# A nanobody against ribosome maturation factor RimM

The target is RimM from Ectothiorhodospiraceae: MIVQQTIRYPSPVLRRRGFSRKAMMDTDKDALKIPKKLIPVKIWVHPDGLVMGEVGEIFVHLQSYHQQGEEEPVEVMNNTDAFLAMRSRTSGELRFYNKHAVVRLEHEVSPNWEEPEFITRLGARLYLMDGSLLQGTIREILPPESSRLYDYINIFENRFIRLFLSDQVVTLVNKAYIVRAAEWRQLPPT

The starting nanobody, numbered sequentially along its chain: QVQLVESGGGLVQAGGSLRLSCAASGFTDRINTMHWYRQAPGKEREWVAAIFWSTGSTHYADSVKGRFTISRDNAKNTVYLQMNSLKPEDTAVYYCNVYLYYGGIVIRQYWGQGTQVTVSS

Backbone model:
Amino acid sequence: MIVQQTIRYPSPVLRRRGFSRKAMMDTDKDALKIPKKLIPVKIWVHPDGLVMGEVGEIFVHLQSYHQQGEEEPVEVMNNTDAFLAMRSRTSGELRFYNKHAVVRLEHEVSPNWEEPEFITRLGARLYLMDGSLLQGTIREILPPESSRLYDYINIFENRFIRLFLSDQVVTLVNKAYIVRAAEWRQLPPT
Amino acid sequence: QVQLVESGGGLVQAGGSLRLSCAASGFTDRINTMHWYRQAPGKEREWVAAIFWSTGSTHYADSVKGRFTISRDNAKNTVYLQMNSLKPEDTAVYYCNVYLYYGGIVIRQYWGQGTQVTVSS
């Protein structure tokens, strides 16, 4: 069985919610469903000429399709679904946002996230179409010979890039709304 | 399910050679990097070599430069470690490790179960 409700991870960095696997049965639908949870987010959606921030929650799987812990918001934003399901905090309404219209999505760094070895840290300033400025750190594994900000923003096919605003806050930025990007050196923490 | 299968370990005399293989399967995302690590008894795990999948660029720990060569076969999602001029100090369990892109972002790493290399003096 390729995709299972319970997935065993051979990684020392294993994050998983306990998922007890009963004897596999003919009820494939129940056995194939992965539990979800809601993660608080703030999104900025491009309306007619105005970018509005909105607080809500998005759904992530408790066990990632790729199996090493809970699904991250960046996996949701960059998957093949064209629409993002979000529950509005204020109304409780379930809304579906076209990902092309989502300017950025901000969330807290998962308590289970661990920085990979060989990480490249790039300080970046992103100037958005609405005139706002985002400053933070790109933290990705890049080849040393192709590890400049220019290489990163041009090589990635994905709609959303990940920018750490701090060790606690991440923003996922839709590349379609970035007017200009520049390297930036963040002062060392005090 | 992501699987990494190492092979090619064994017993060899000092000055000899071995070639390790690690085949990766069970994933749909692209490979970012593959690595070899090793762990000798009573020691911490040590990075040995890396290959970046997009460029083919290779990197080595100082202790193995000039003796070990990492290479890949893209069609088979397989990485190799050619180990020459082996020394007793190279005795360890050798682990394959892969970082995958998911959603275009590196989030996860995966480890193999390891293969034993023993170099006798």

Nothing here has been assayed; all structures and effects on binding are a model's predictions.

## The CDR loops

The first design changes threonine 33 to serine in CDR1 and glutamine 109 to asparagine in CDR3, and its predicted affinity is higher than the starting nanobody's. The contacts do not explain why. Position 33 only grazes target Ile141 either way, position 109 has no lasting partner, and binder Asn32 stops packing against Ile141. Both changes enter the working design, the best so far, on which each new design builds.

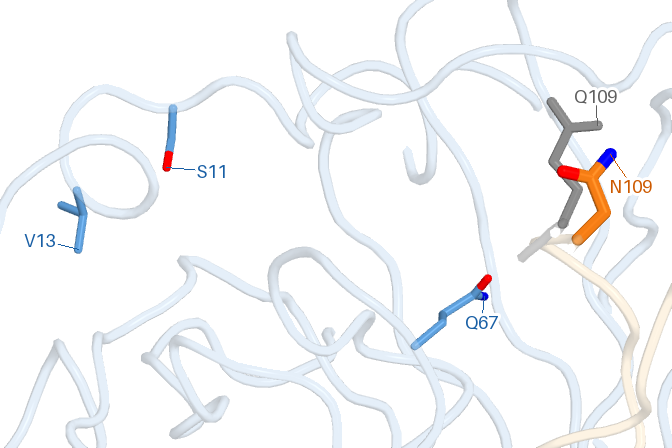
Glutamine 109 (gray) to asparagine (orange), with target Ser11, Val13 and Gln67 in blue. Dashes in these pictures mark polar contacts in a single prediction; the discussion ignores those that don't recur across predictions.

For phenylalanine 52 to alanine in CDR2, predicted binding is far lower. The ring lies against target Phe118, Ile141, Leu142, Pro143 and Pro144, a nonpolar patch that a methyl group probably cannot cover. The variant cannot be placed reliably, and Phe52 stays.

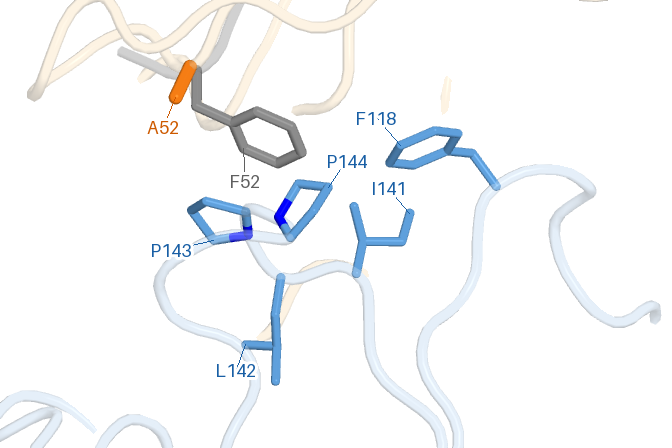
Phenylalanine 52 to alanine, overlaid on the earlier pose, with target Phe118 and Ile141 to Pro144.

Changing tyrosine 110 to tryptophan in CDR3 has a roughly neutral influence on modelled binding. The larger ring extends its packing from target Gln67 to His66 and Gln68, but gives up a hydrogen bond to the Gln67 backbone. Gains and losses may cancel, and tyrosine is retained.

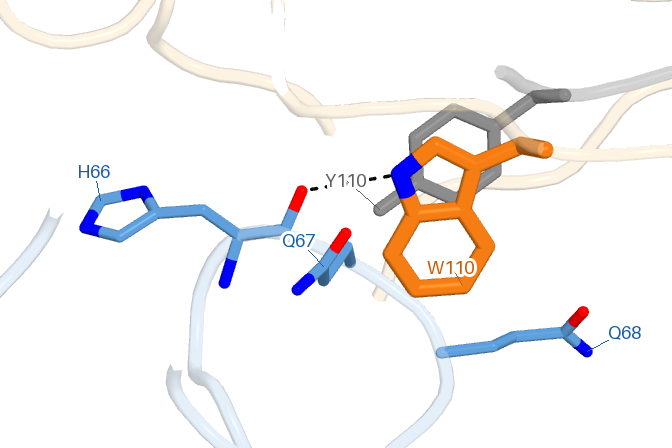
Tyrosine 110 to tryptophan, with target His66, Gln67 and Gln68.

## CDR3 near target Gln67 and Glu75

The computed effect of isoleucine 107 to arginine is unfavorable. Isoleucine rests against target Glu72, whereas arginine brings its positive charge near target Arg162. Repulsion may contribute, as may the loss of binder Arg108's contacts with target Gln67 and Gln68. The change is dropped.

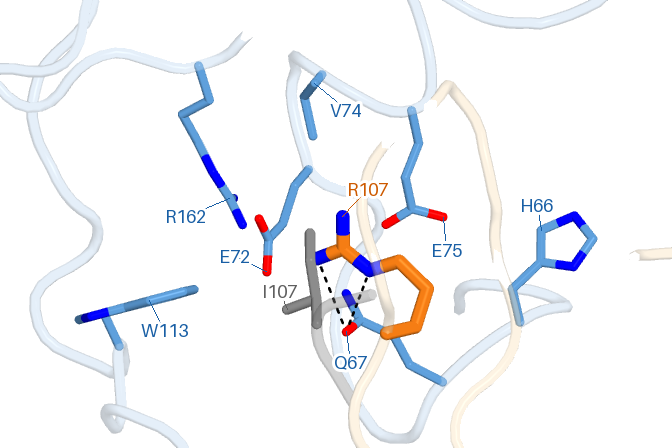
Isoleucine 107 to arginine, with target residues including Glu72, Glu75 and Arg162.

What changing arginine 108 to serine does is boost predicted binding. Arginine's salt bridge to target Glu75 and hydrogen bonds to the Gln68 and Glu70 backbone disappear. Serine bonds to the target's His66 backbone instead, while binder Val106 gains a backbone hydrogen bond to target Glu140. The smaller residue may let the loop seat better, and it joins the working design.

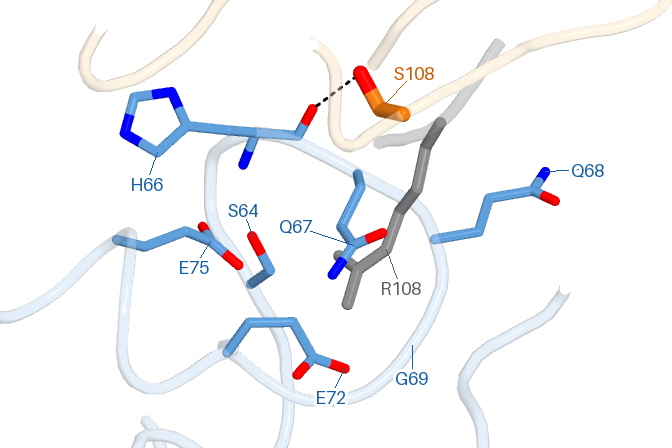
Arginine 108 to serine, with target residues including His66, Gln67, Gln68 and Glu75.

In the model, isoleucine 107 to lysine renders the binder less sticky. Lysine forms a salt bridge with target Glu117 in place of packing against Gln67, Glu72 and Glu75, but the binder shifts and its Arg45 loses its own bridge to Glu117. Both positive replacements suggest that compact, uncharged packing suits this position, which remains isoleucine.

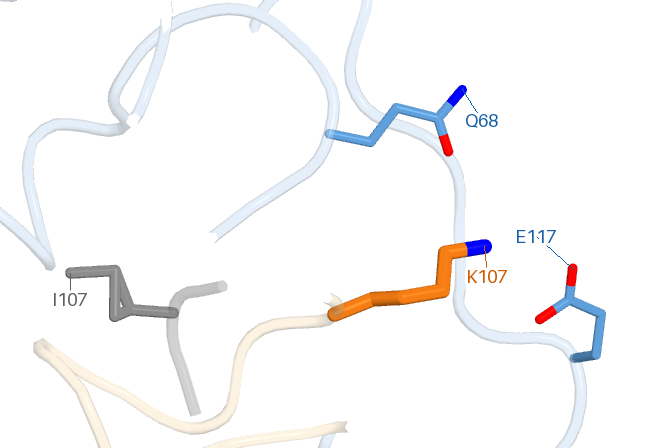
Isoleucine 107 to lysine, with the old binder overlaid on the new pose beside target Gln68 and Glu117.

## Around the target's Glu140–Glu145 stretch and His66

With serine 57 to histidine in CDR2 and valine 106 to phenylalanine in CDR3, predicted affinity is far lower than the working design's. Ser57 normally hydrogen-bonds to target Glu145, while Val106 touches target Ile141 and bonds through its backbone to Glu140 and Arg162. No dependable binding arrangement emerges. Crowding is plausible, but neither change can be blamed separately, and both are discarded.

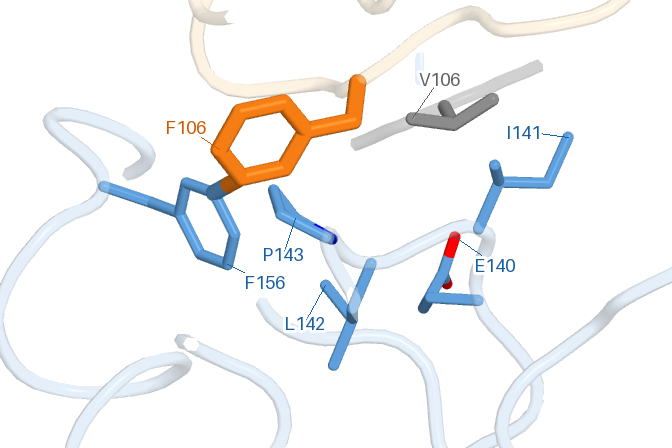
Valine 106 to phenylalanine, with target Glu140 to Pro143 and Phe156.

For threonine 55 to asparagine in CDR2, computed binding is higher. Both residues hydrogen-bond to target Glu145, so the contacts leave the gain unexplained, although the amide might meet the carboxylate at a better angle. Asn55 is carried forward.

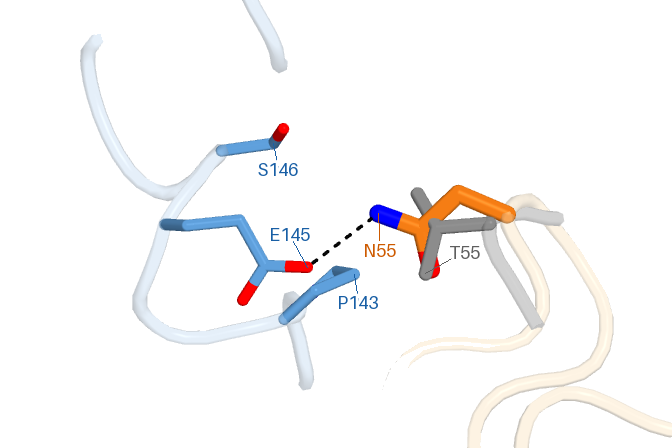
Threonine 55 to asparagine, with target Pro143, Glu145 and Ser146.

Changing aspartate 29 to tyrosine in CDR1 is predicted to disfavor binding. Tyrosine still lies against target His66 but lacks aspartate's hydrogen bond to it. Ring contact apparently does not compensate, and Asp29 stays.

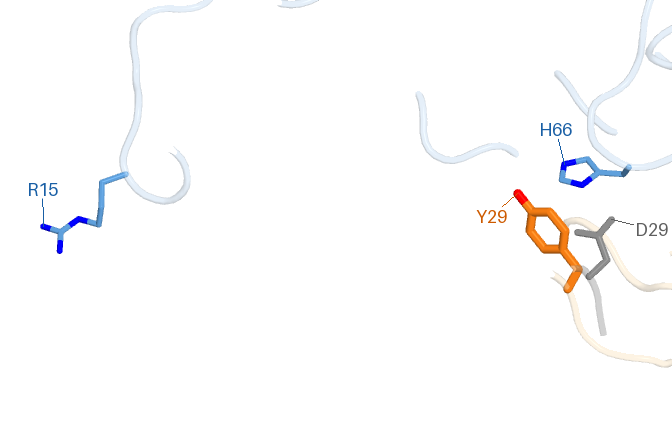
Aspartate 29 to tyrosine, with target Arg15 and His66.

The modelled effect of asparagine 55 to arginine is unfavorable. Despite its complementary charge, arginine only brushes target Glu145, and the hydrogen bond is lost. A short polar side chain seems better placed to meet this acid, so asparagine remains.

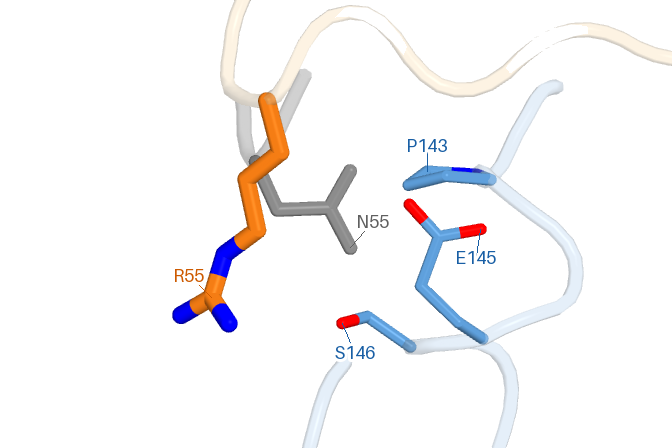
Asparagine 55 to arginine, with target Pro143, Glu145 and Ser146.

## Near the target's prolines

Changing tyrosine 99 to isoleucine in CDR3 reduces expected binding. Tyrosine spans target Pro116 and Ile141, whereas isoleucine reaches only Ile141, and the salt bridge from binder Arg45 to target Glu117 also goes. Hydrophobicity without the ring's reach appears insufficient, and Tyr99 is kept.

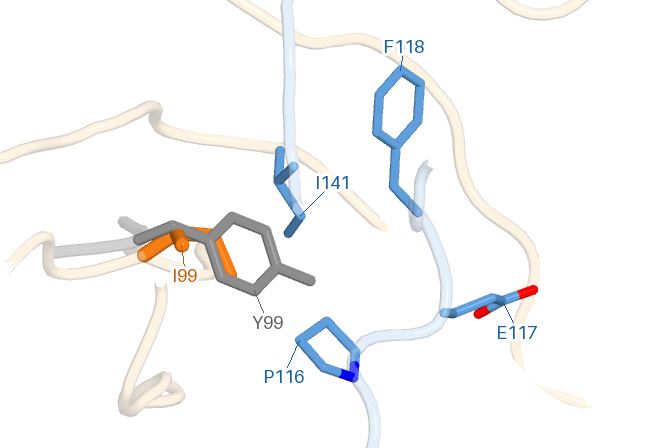
Tyrosine 99 to isoleucine, with target Pro116, Glu117, Phe118 and Ile141.

Together, serine 54 to leucine in CDR2 and serine 108 to isoleucine make the modelled binder far less sticky. Leu54 settles against target Pro143, which serine hardly reaches. Ile108 packs against target His66 and Gln67, but has no hydroxyl to keep the hydrogen bond to the His66 backbone. That loss may outweigh the added packing, though the pair does not isolate it. Neither change is adopted.

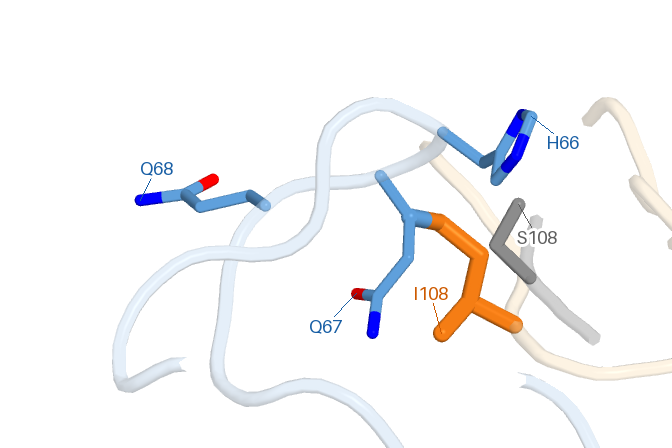
Serine 108 to isoleucine, with target His66, Gln67 and Gln68.

With histidine 59 to tyrosine in CDR2 and tyrosine 99 to alanine, computed affinity falls far below the working design's. Tyr59 preserves histidine's contacts with target Pro144 and Glu145 and adds Phe118. Ala99 loses target Pro116 and scarcely meets Ile141. The earlier isoleucine result makes position 99 a suspect, without clearing Tyr59, and both changes are set aside.

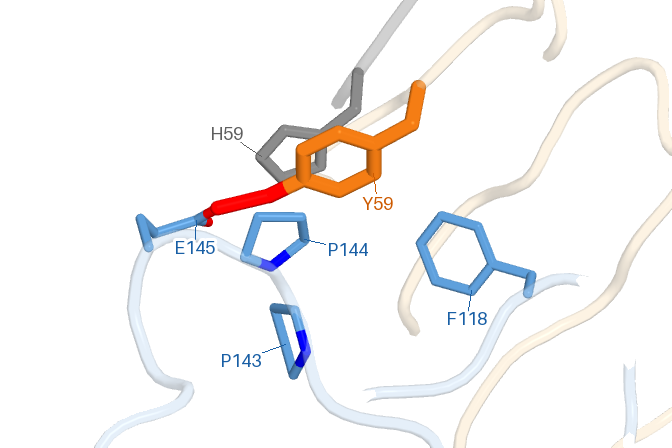
Histidine 59 to tyrosine, with target Phe118, Pro143, Pro144 and Glu145.

## The CDR3 turn and the CDR2 face

For glycine 104 to methionine, predicted binding is lower. Glycine's backbone hydrogen-bonds to target Glu157; methionine loses that bond and merely skims target Asn158 as the binder shifts. The turn may depend on glycine's small size or flexibility, and Gly104 stays.

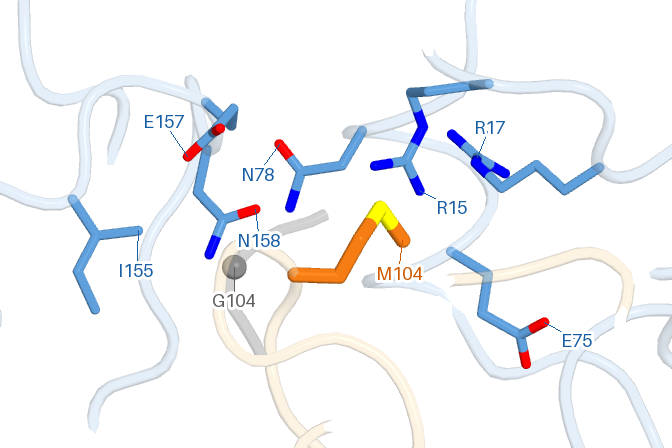
Glycine 104 to methionine, with target residues including Ile155, Glu157 and Asn158.

Changing tyrosine 102 to asparagine disfavors binding in the model. Packing against target His66, Glu75, Asn78 and Asn79 gives way to a backbone hydrogen bond with Asn158. Even this polar surface seems to benefit from a broad ring, so tyrosine remains.

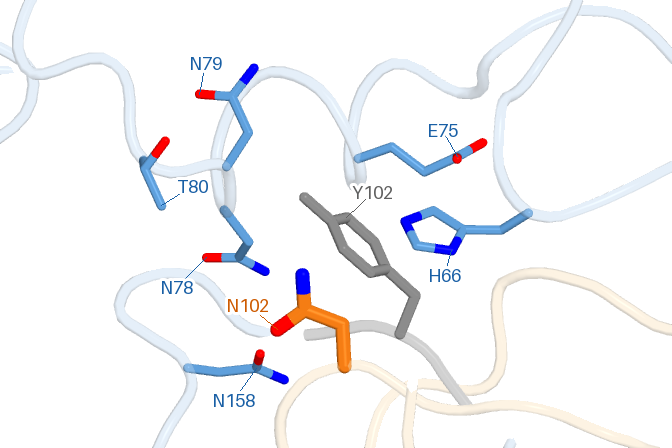
Tyrosine 102 to asparagine, with target residues including His66, Glu75, Asn78, Asn79 and Asn158.

The predicted effect of phenylalanine 52 to threonine is strongly unfavorable. As with alanine, no trustworthy placement is found. Threonine is probably also too small to replace the ring across target Phe118 and Ile141 to Pro144, and the working design is unchanged.

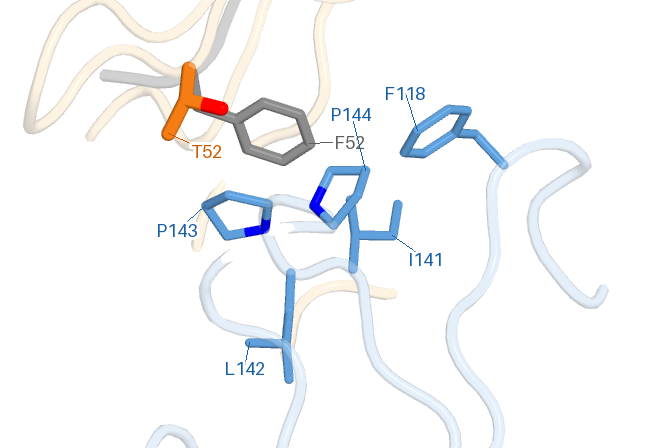
Phenylalanine 52 to threonine, overlaid on the earlier pose, with target Phe118 and Ile141 to Pro144.

Changing both glycine 103 and glycine 104 to leucine reduces computed binding. Their respective backbone hydrogen bonds to target Asn78 and Glu157 vanish, and the binder moves. Leu103 leans on target Glu75, which binder Ile107 no longer packs against, while Leu104 makes only glancing contacts. Bulk again seems to unsettle the turn, and both glycines stay.

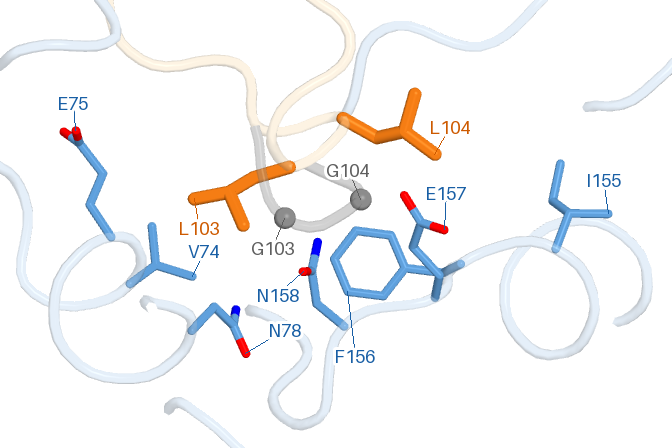
Glycines 103 and 104 to leucine, with target residues including Glu75, Asn78, Ile155 and Glu157.

Leucine 100 to isoleucine with tyrosine 101 to serine renders the binder stickier in the prediction. Position 100 goes from no stable contact to grazing target His66 and Gln67, while position 101 loses its hydrogen bond to target Glu157. Elsewhere, binder Gln1 and Val2 engage target Gln68, and binder Phe27 meets target His66 as binder Asp29 lets go. The benefit may come from this rearrangement and cannot be assigned to either change alone. Both are kept.

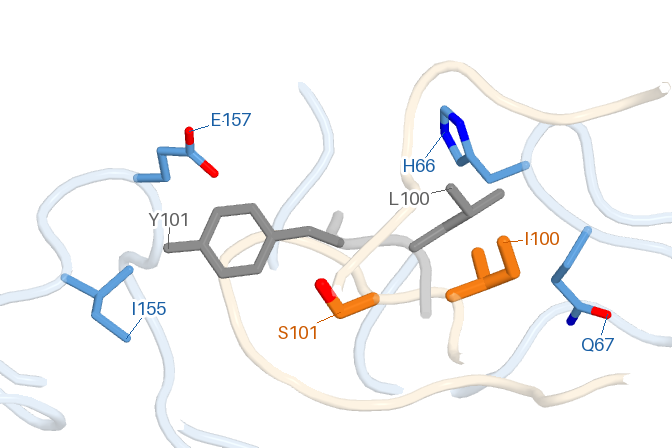
Leucine 100 to isoleucine and tyrosine 101 to serine, with target His66, Gln67, Ile155 and Glu157.

## The whole interface

The best design overall carries Ser33, Asn55, Ile100, Ser101, Ser108 and Asn109. It is predicted to bind far better than the start, with a confidently modelled interface.

Its sequence is: QVQLVESGGGLVQAGGSLRLSCAASGFTDRINSMHWYRQAPGKEREWVAAIFWSNGSTHYADSVKGRFTISRDNAKNTVYLQMNSLKPEDTAVYYCNVYISYGGIVISNYWGQGTQVTVSS

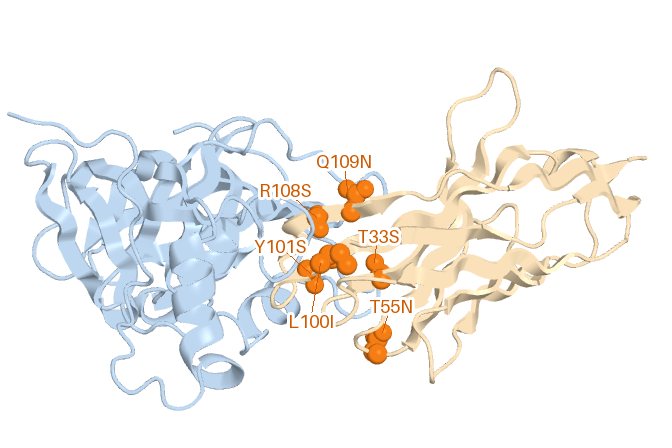
The final complex, with the target pale blue, the binder pale orange and the changed side chains as orange spheres.

The predictions favor a binder with aromatic rings at three positions: Phe52 over target Phe118 and Ile141 to Pro144, Tyr99 across target Pro116 and Ile141, and Tyr102 against target His66, Glu75 and Asn78. They favor short polar residues at binder position 55, facing target Glu145, and at 108, beside target Gln67. CDR3 fares best with glycines at 103 and 104 and isoleucine at 107, while its Ile105 and Val106 hold the target surface around Glu140 and Arg162.

The changes to avoid, by these predictions, are shrinking those rings, adding bulk to the glycine turn, trading hydrogen bonds for packing alone, and placing long positive side chains at binder positions 55, 107 or 108, however acidic the neighboring target surface looks.